A leucine on a helix of the tail attachment protein lies at the heart of this site, with several residues of a nanobody gathered around it. Beside the helix runs a sheet bearing both charged and hydrophobic side chains. Every structure here is computed, and every change in binding is a model's prediction rather than a measurement.

Target sequence: MVDFAEIADLIADTVADEGLGETVVLTTVTAGTYDPATGLTTPSTTTASVQATIEEYEGAELIAGLGAAGDKKVSIPAAQLSAAPKPTDKVTVATIVYAVVSVRTERAGGVDLLYVLQCRKA

Starting nanobody: EVQLQESGGGLVQAGGSLRLSCAASGSTSGIIFMGWYRQAPGKQREVVAVINIGGKIIYVDSVKGRFTISRDNAKNTVYLQMNSLKPEDTAVYYCNVISLRGGYRSEWGKGTLVTVSS

Predicted starting complex, target first:
Amino acid sequence: MVDFAEIADLIADTVADEGLGETVVLTTVTAGTYDPATGLTTPSTTTASVQATIEEYEGAELIAGLGAAGDKKVSIPAAQLSAAPKPTDKVTVATIVYAVVSVRTERAGGVDLLYVLQCRKA
Amino acid sequence: EVQLQESGGGLVQAGGSLRLSCAASGSTSGIIFMGWYRQAPGKQREVVAVINIGGKIIYVDSVKGRFTISRDNAKNTVYLQMNSLKPEDTAVYYCNVISLRGGYRSEWGKGTLVTVSS
Repeated sequence: MVDFAEIADLIADTVADEGLGETVVLTTVTAGTYDPATGLTTPSTTTASVQATIEEYEGAELIAGLGAAGDKKVSIPAAQLSAAPKPTDKVTVATIVYAVVSVRTERAGGVDLLYVLQCRKA
Repeated sequence: EVQLQESGGGLVQAGGSLRLSCAASGSTSGIIFMGWYRQAPGKQREVVAVINIGGKIIYVDSVKGRFTISRDNAKNTVYLQMNSLKPEDTAVYYCNVISLRGGYRSEWGKGTLVTVSS
């Protein structure tokens, strides 16, 4: 619905404009094109700088196995991206590279609002 | 956890006014949006108005010029002033808050019935 698309935009704007987030770099791996000359498919990477909020996993979440100690919960307003992040992606926070362990999508009215990434340092 | 306490619903004649209030308590520091949704019988729940922590507002077109959302940040309270009420405004009105703490968290009030008679 148009209303939820406006809400998605406002979430992204609020995080950026109100100083609630910090810049992270999402590195996305995409499948390449088959090269018949080499017999190989070479993946490509792209990067996106986005505003995200970063939290630790705490207490009950750790006991429930929803995260491990030291993992980061990186929440990315979805309006900043054309597609959901995947566990093959990487997230860089202040020069530290994290692997994406899992991705949860918060969605309403057919519109992605937020991606919540479980991130683990190598 | 955020708890929501709503007030202000009721029965009113067409052309009348009502003011809804919703106070948020608990873990309120992460709230980025407060707002009002409504659900009429047989219809999907729809956004009425949303206000962010910076004061930016979205209204559904059908209420623009008639309804006013406002927020008291010190009290973590959102208000909906509903003027020039029409029978088609009849619905259960729900307070909603959205927080980015712990990822996306959406908390809803119990709802308050607004009935606009013709």

Numbering runs sequentially along each chain, not by an antibody scheme. The leucine is target L10, and binder F33, N52, K56 and I58 all lean on it, while CDR3 reaches across to the sheet. Edited residues are always the binder's, and the residues they touch are the target's. Each design is built on the best so far, the reference, and compared with it.

## Design 1: positions 103 and 106

G103->H + S106->W changes two small CDR3 residues. G103 only grazes the sheet around E55 and K73, and S106 has no lasting contact. The pair is expected to improve binding and becomes the reference.

H103 rests on L66 and makes a backbone hydrogen bond to R104, while W106 brushes F4, E106 and A108. Binder L100 gains V15 and T53, though binder Y104 loses its contacts. The loop seems to settle differently, and neither edit can be credited alone.

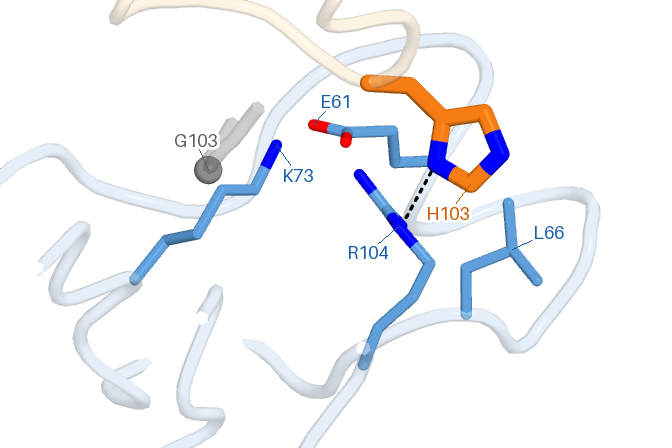
G103->H near target E61, L66, K73 and R104, with the old side chain gray, the new one orange and target residues blue. The close-ups each come from a single predicted structure, whose polar contacts are dashed; some don't hold up in repeat predictions, and the text doesn't count them.

## Design 2: position 102

G102->S alters a CDR3 glycine whose backbone hydrogen-bonds to E55 and K73. The prediction suggests poorer binding, so the reference stays.

Serine hardly reaches either partner, and binder R105 loses its salt bridge to E55. The loop may need glycine's flexibility to bring its backbone this close.

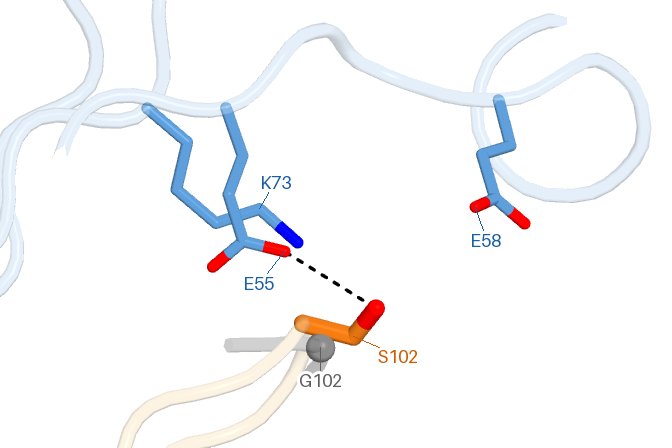
G102->S beside target E55, E58 and K73.

## Design 3: position 58

I58->W enlarges a CDR2 residue lying against V2 and L10. The model expects binding to hold, and the edit is not kept.

Tryptophan exchanges that packing for a hydrogen bond to E6, apparently an even trade.

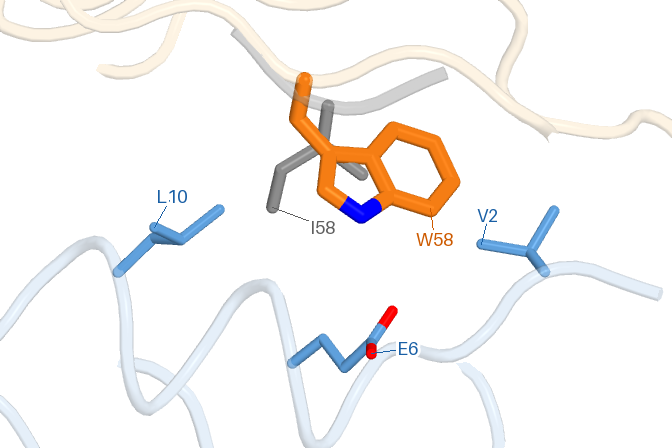
I58->W with target V2, E6 and L10.

## Design 4: positions 32 and 54

I32->Y + G54->Y replaces a CDR1 residue that sits on I11 and a CDR2 glycine that skims E18. The predicted grip loosens sharply, and the pair is dropped.

Y32 lies on L20 and Y54 on T14 and E18, but binder I53 loses E18 and binder L100 loses V15 and T53. The rings probably displace useful packing, though either could be responsible.

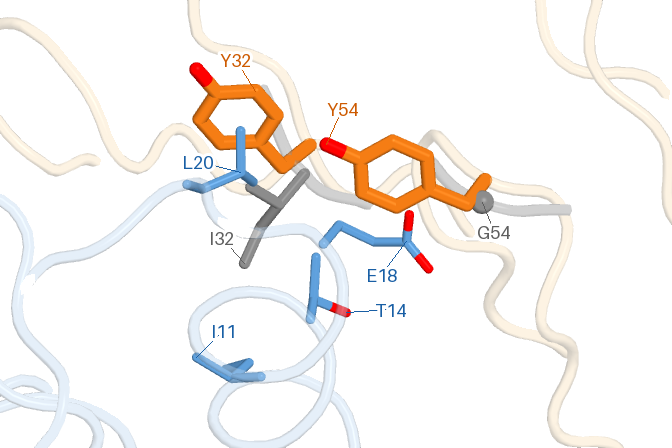
I32->Y + G54->Y among target I11, T14, E18 and L20.

## Design 5: position 102

G102->Q puts a longer polar side chain where the backbone bonds to E55 and K73. The computed consequence is weakened binding, and glycine stays.

Glutamine only brushes E55 and E58, and the backbone bonds disappear. As with serine, a side chain seems to keep the loop from seating on the sheet.

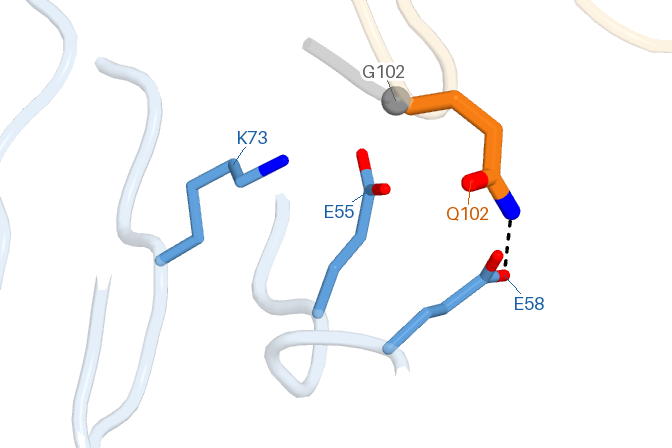
G102->Q near target E55, E58 and K73.

## Design 6: position 58

I58->L swaps the isoleucine on V2 and L10 for its isomer. Predicted affinity is maintained, and the reference is unchanged.

Leucine covers the same residues, so the branching appears to matter little.

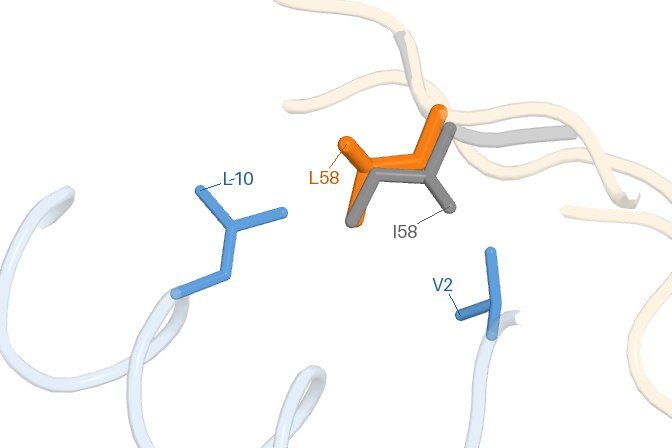
I58->L against target V2 and L10.

## Design 7: positions 32 and 58

I32->V + I58->Y shortens the residue on I11 and makes the one on V2 and L10 aromatic. This is expected to leave binding as it is, and neither edit is carried forward.

V32 touches L20 instead, while Y58 packs against E6 and L10 and hydrogen-bonds to E6. Position 58 again looks tolerant of different large side chains.

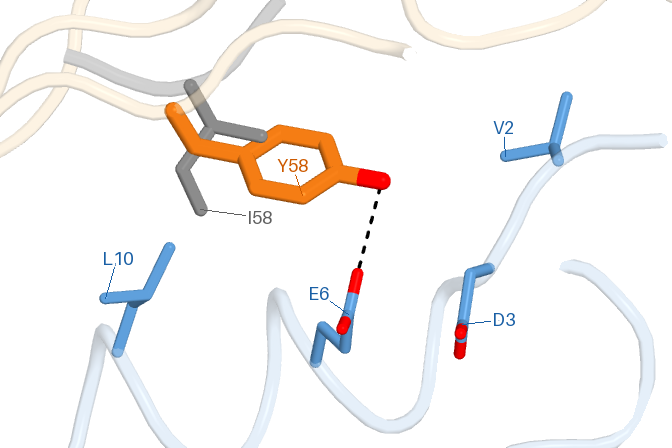
I58->Y with target V2, D3, E6 and L10.

## Design 8: position 50

V50->R brings a charge to a CDR2 position that rests on I7. The calculation suggests poorer binding, and valine is retained.

Arginine forms a salt bridge with E6 and lies along L10, but the whole nanobody shifts. Its framework residues Y37 and V47 lose F4 and V2. The ion pair probably cannot repay the disturbed hydrophobic fit.

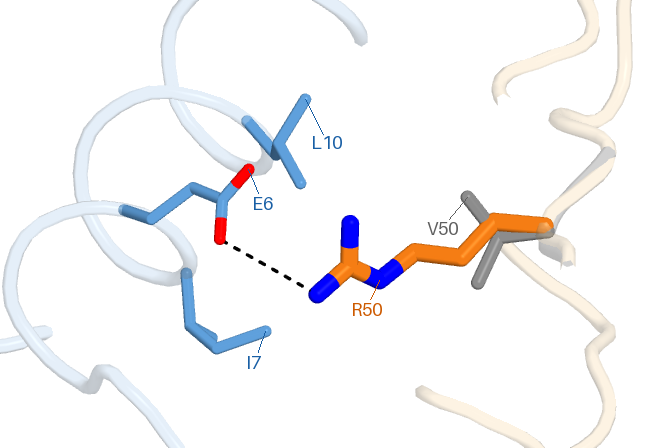
V50->R near target E6, I7 and L10, with the old binder laid onto the new pose.

## Design 9: positions 32 and 106

I32->L + W106->F changes the residue on I11 and the tryptophan loosely touching F4, E106 and A108. The model expects binding to hold, so the reference stands.

L32 covers I11 and T14, and F106 settles on A108 and L113, but binder L100 loses L114. These gains and losses may cancel.

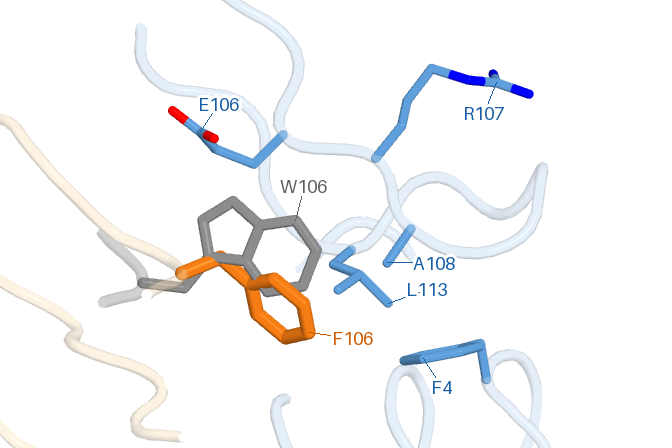
W106->F among target F4, E106, A108 and L113.

## Design 10: position 33

F33->L trims a CDR1 ring that presses on L10, I11 and T14. The modelled grip tightens, making this the new reference.

Leucine keeps L10 and I11, and other binder residues close in: V47 on F4, N52 on L10 and I53 on T14. A smaller hydrophobic side chain likely lets the helix sit more snugly.

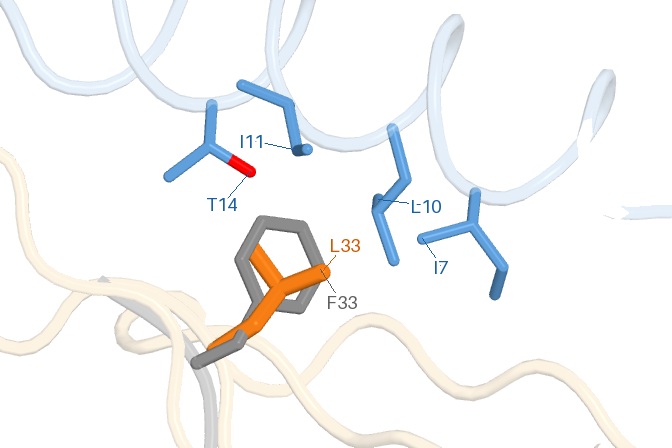
F33->L facing target I7, L10, I11 and T14.

## Design 11: positions 52 and 106

N52->Y + W106->A changes two engaged residues. N52 in CDR2 packs against L10 and T14 and hydrogen-bonds to T14, while W106 now rests on A108 and L113. The predicted consequence is greatly weakened binding, and the pair is discarded.

The model cannot place this nanobody with confidence, so no new contacts can be read. Crowding at the helix, lost aromatic packing, or both could be the cause.

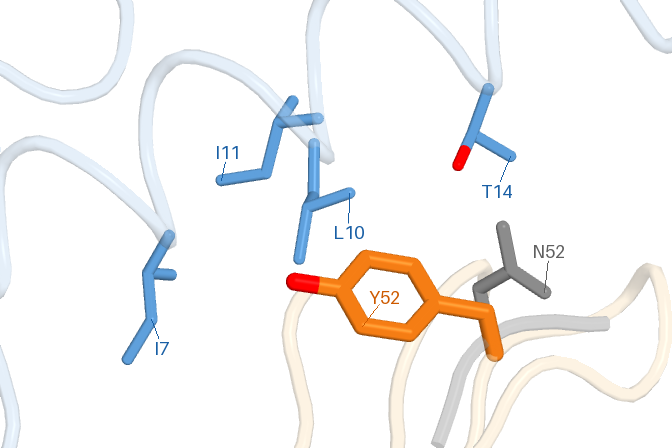
N52->Y with target I7, L10, I11 and T14.

## Design 12: position 105

R105->D reverses a CDR3 charge. The arginine pairs with E55, hydrogen-bonds to S75 and lies across E106, L114 and V116, close to the positive K73 and R104. Computed affinity decreases, so arginine stays.

Aspartate finds no stable partner, and binder G102 loses its backbone bonds. It is probably too short, and unsuitably charged for a place near E55.

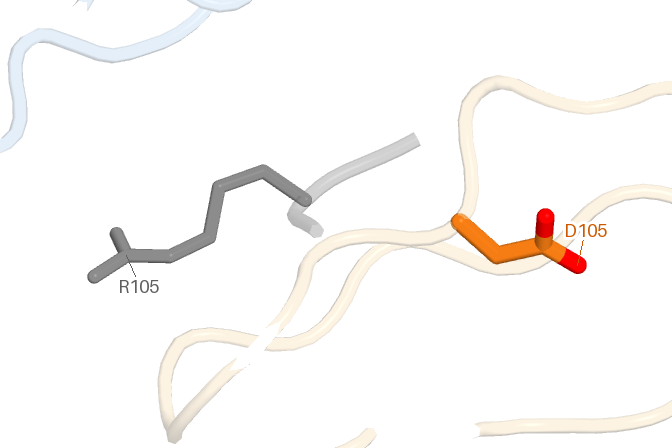
R105->D with the old binder laid onto the new pose and no target residue close enough to draw.

## Design 13: positions 100 and 102

L100->F + G102->Q enlarges the CDR3 leucine on V15, T53 and L114, along with the glycine bonded to E55 and K73. The pair is expected to weaken binding and is set aside.

F100 keeps the leucine's partners, whereas Q102 makes no steady contact. Glutamine was already unfavorable alone and may account for the loss, leaving phenylalanine's effect unclear.

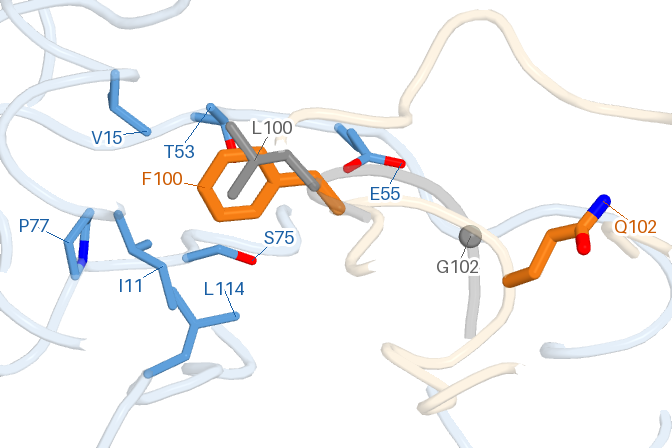
L100->F + G102->Q near target V15, T53, E55 and L114.

## Design 14: positions 33 and 103

L33->P + H103->A replaces the leucine on L10 and I11 and the histidine that touches L66 and hydrogen-bonds to R104. The prediction suggests far poorer binding, and both edits are dropped.

P33 scarcely meets the helix, A103 only grazes R104, and binder I53 loses T14 and L20. Thinning both parts of the interface together is the likely cost.

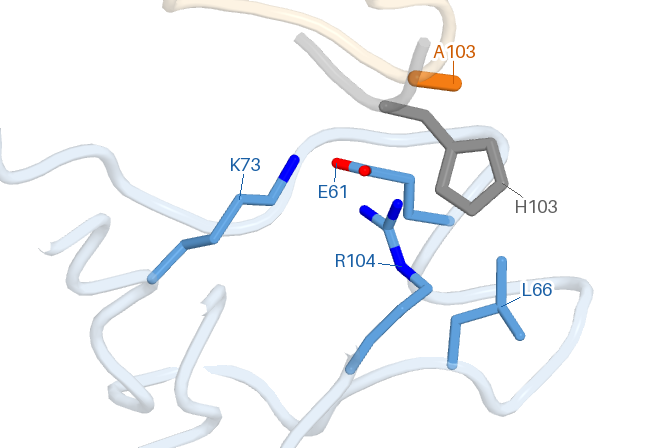
H103->A near target E61, L66, K73 and R104.

## Design 15: position 104

Y104->L replaces a CDR3 tyrosine that has no persistent contact in the reference. The model expects binding to rise, and this becomes the reference.

Leucine tucks against I11, L113 and L114, and its backbone hydrogen-bonds to E106. Binder L33 gives up I11, while binder V50 gains L10. A compact aliphatic side chain seems to fit between helix and sheet where the ring did not.

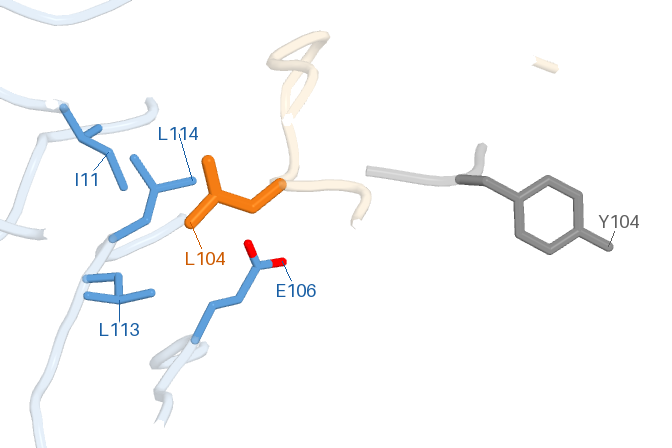
Y104->L among target I11, E106, L113 and L114, with the old binder laid onto the new pose.

## Design 16: positions 33 and 54

L33->R + G54->D puts charges in place of the leucine on L10 and the glycine skimming E18. The predicted grip loosens greatly, and the reference stays.

R33 reaches E6 for a salt bridge and still touches L10, but binder V50 loses I7 and L10, and D54 sits near the like-charged E18. Disrupted packing and repulsion may both contribute.

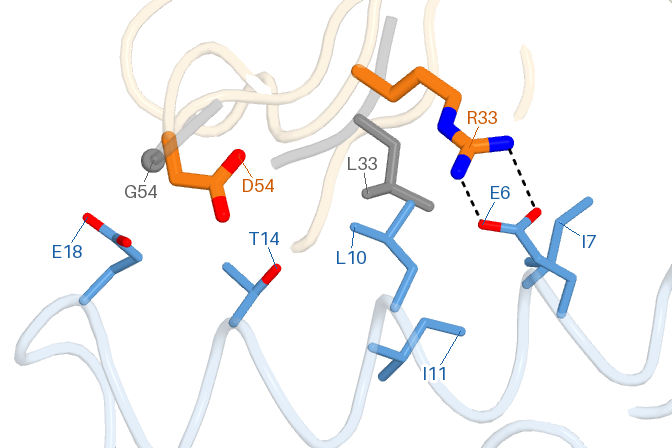
L33->R + G54->D along target E6, I7, L10, I11, T14 and E18.

## What this target wants

The best overall is design 15, carrying F33->L + G103->H + Y104->L + S106->W. It has a confidently modelled interface and is predicted to bind far better than the start.

Final nanobody: EVQLQESGGGLVQAGGSLRLSCAASGSTSGIILMGWYRQAPGKQREVVAVINIGGKIIYVDSVKGRFTISRDNAKNTVYLQMNSLKPEDTAVYYCNVISLRGHLRWEWGKGTLVTVSS

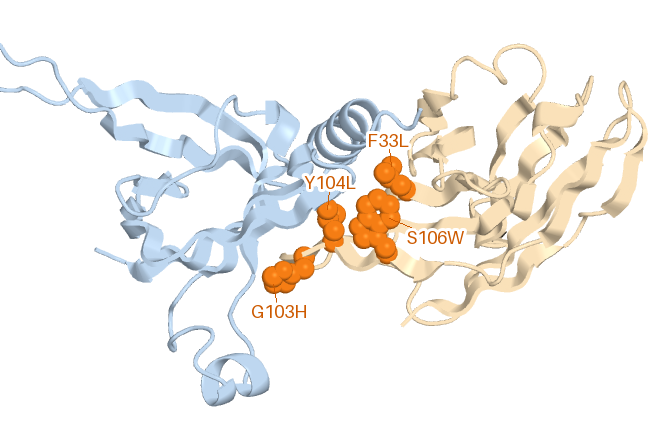
The final complex, with the target pale blue, the binder pale orange and side chains that differ from the start as orange spheres.

Against the target's helix, the predictions favor modest hydrophobic side chains at binder positions 32, 33 and 50, covering I7, L10 and I11. Binder N52 hydrogen-bonds to T14, I53 extends the packing to L20, and K56 pairs with D13. Position 58 accepts aliphatic or aromatic residues without predicted gain.

Against the sheet, they favor glycine at 102 for close backbone bonding and leucine at 104 to link target I11 with L113 and L114. Binder L100 also rests on L114. Histidine at 103, finally bonded to K73 and E106, and an aromatic at 106, on A108 and L113, are favored as a pair.

They disfavor serine or glutamine at 102, aspartate at 105 and arginine at 50. Bulk or charge at 54, proline or arginine at 33, and tyrosine at 52 are suspect, though tried only in pairs. Neither salt bridge to target E6 comes with better predicted binding, so the snug hydrophobic fit is the thing to preserve.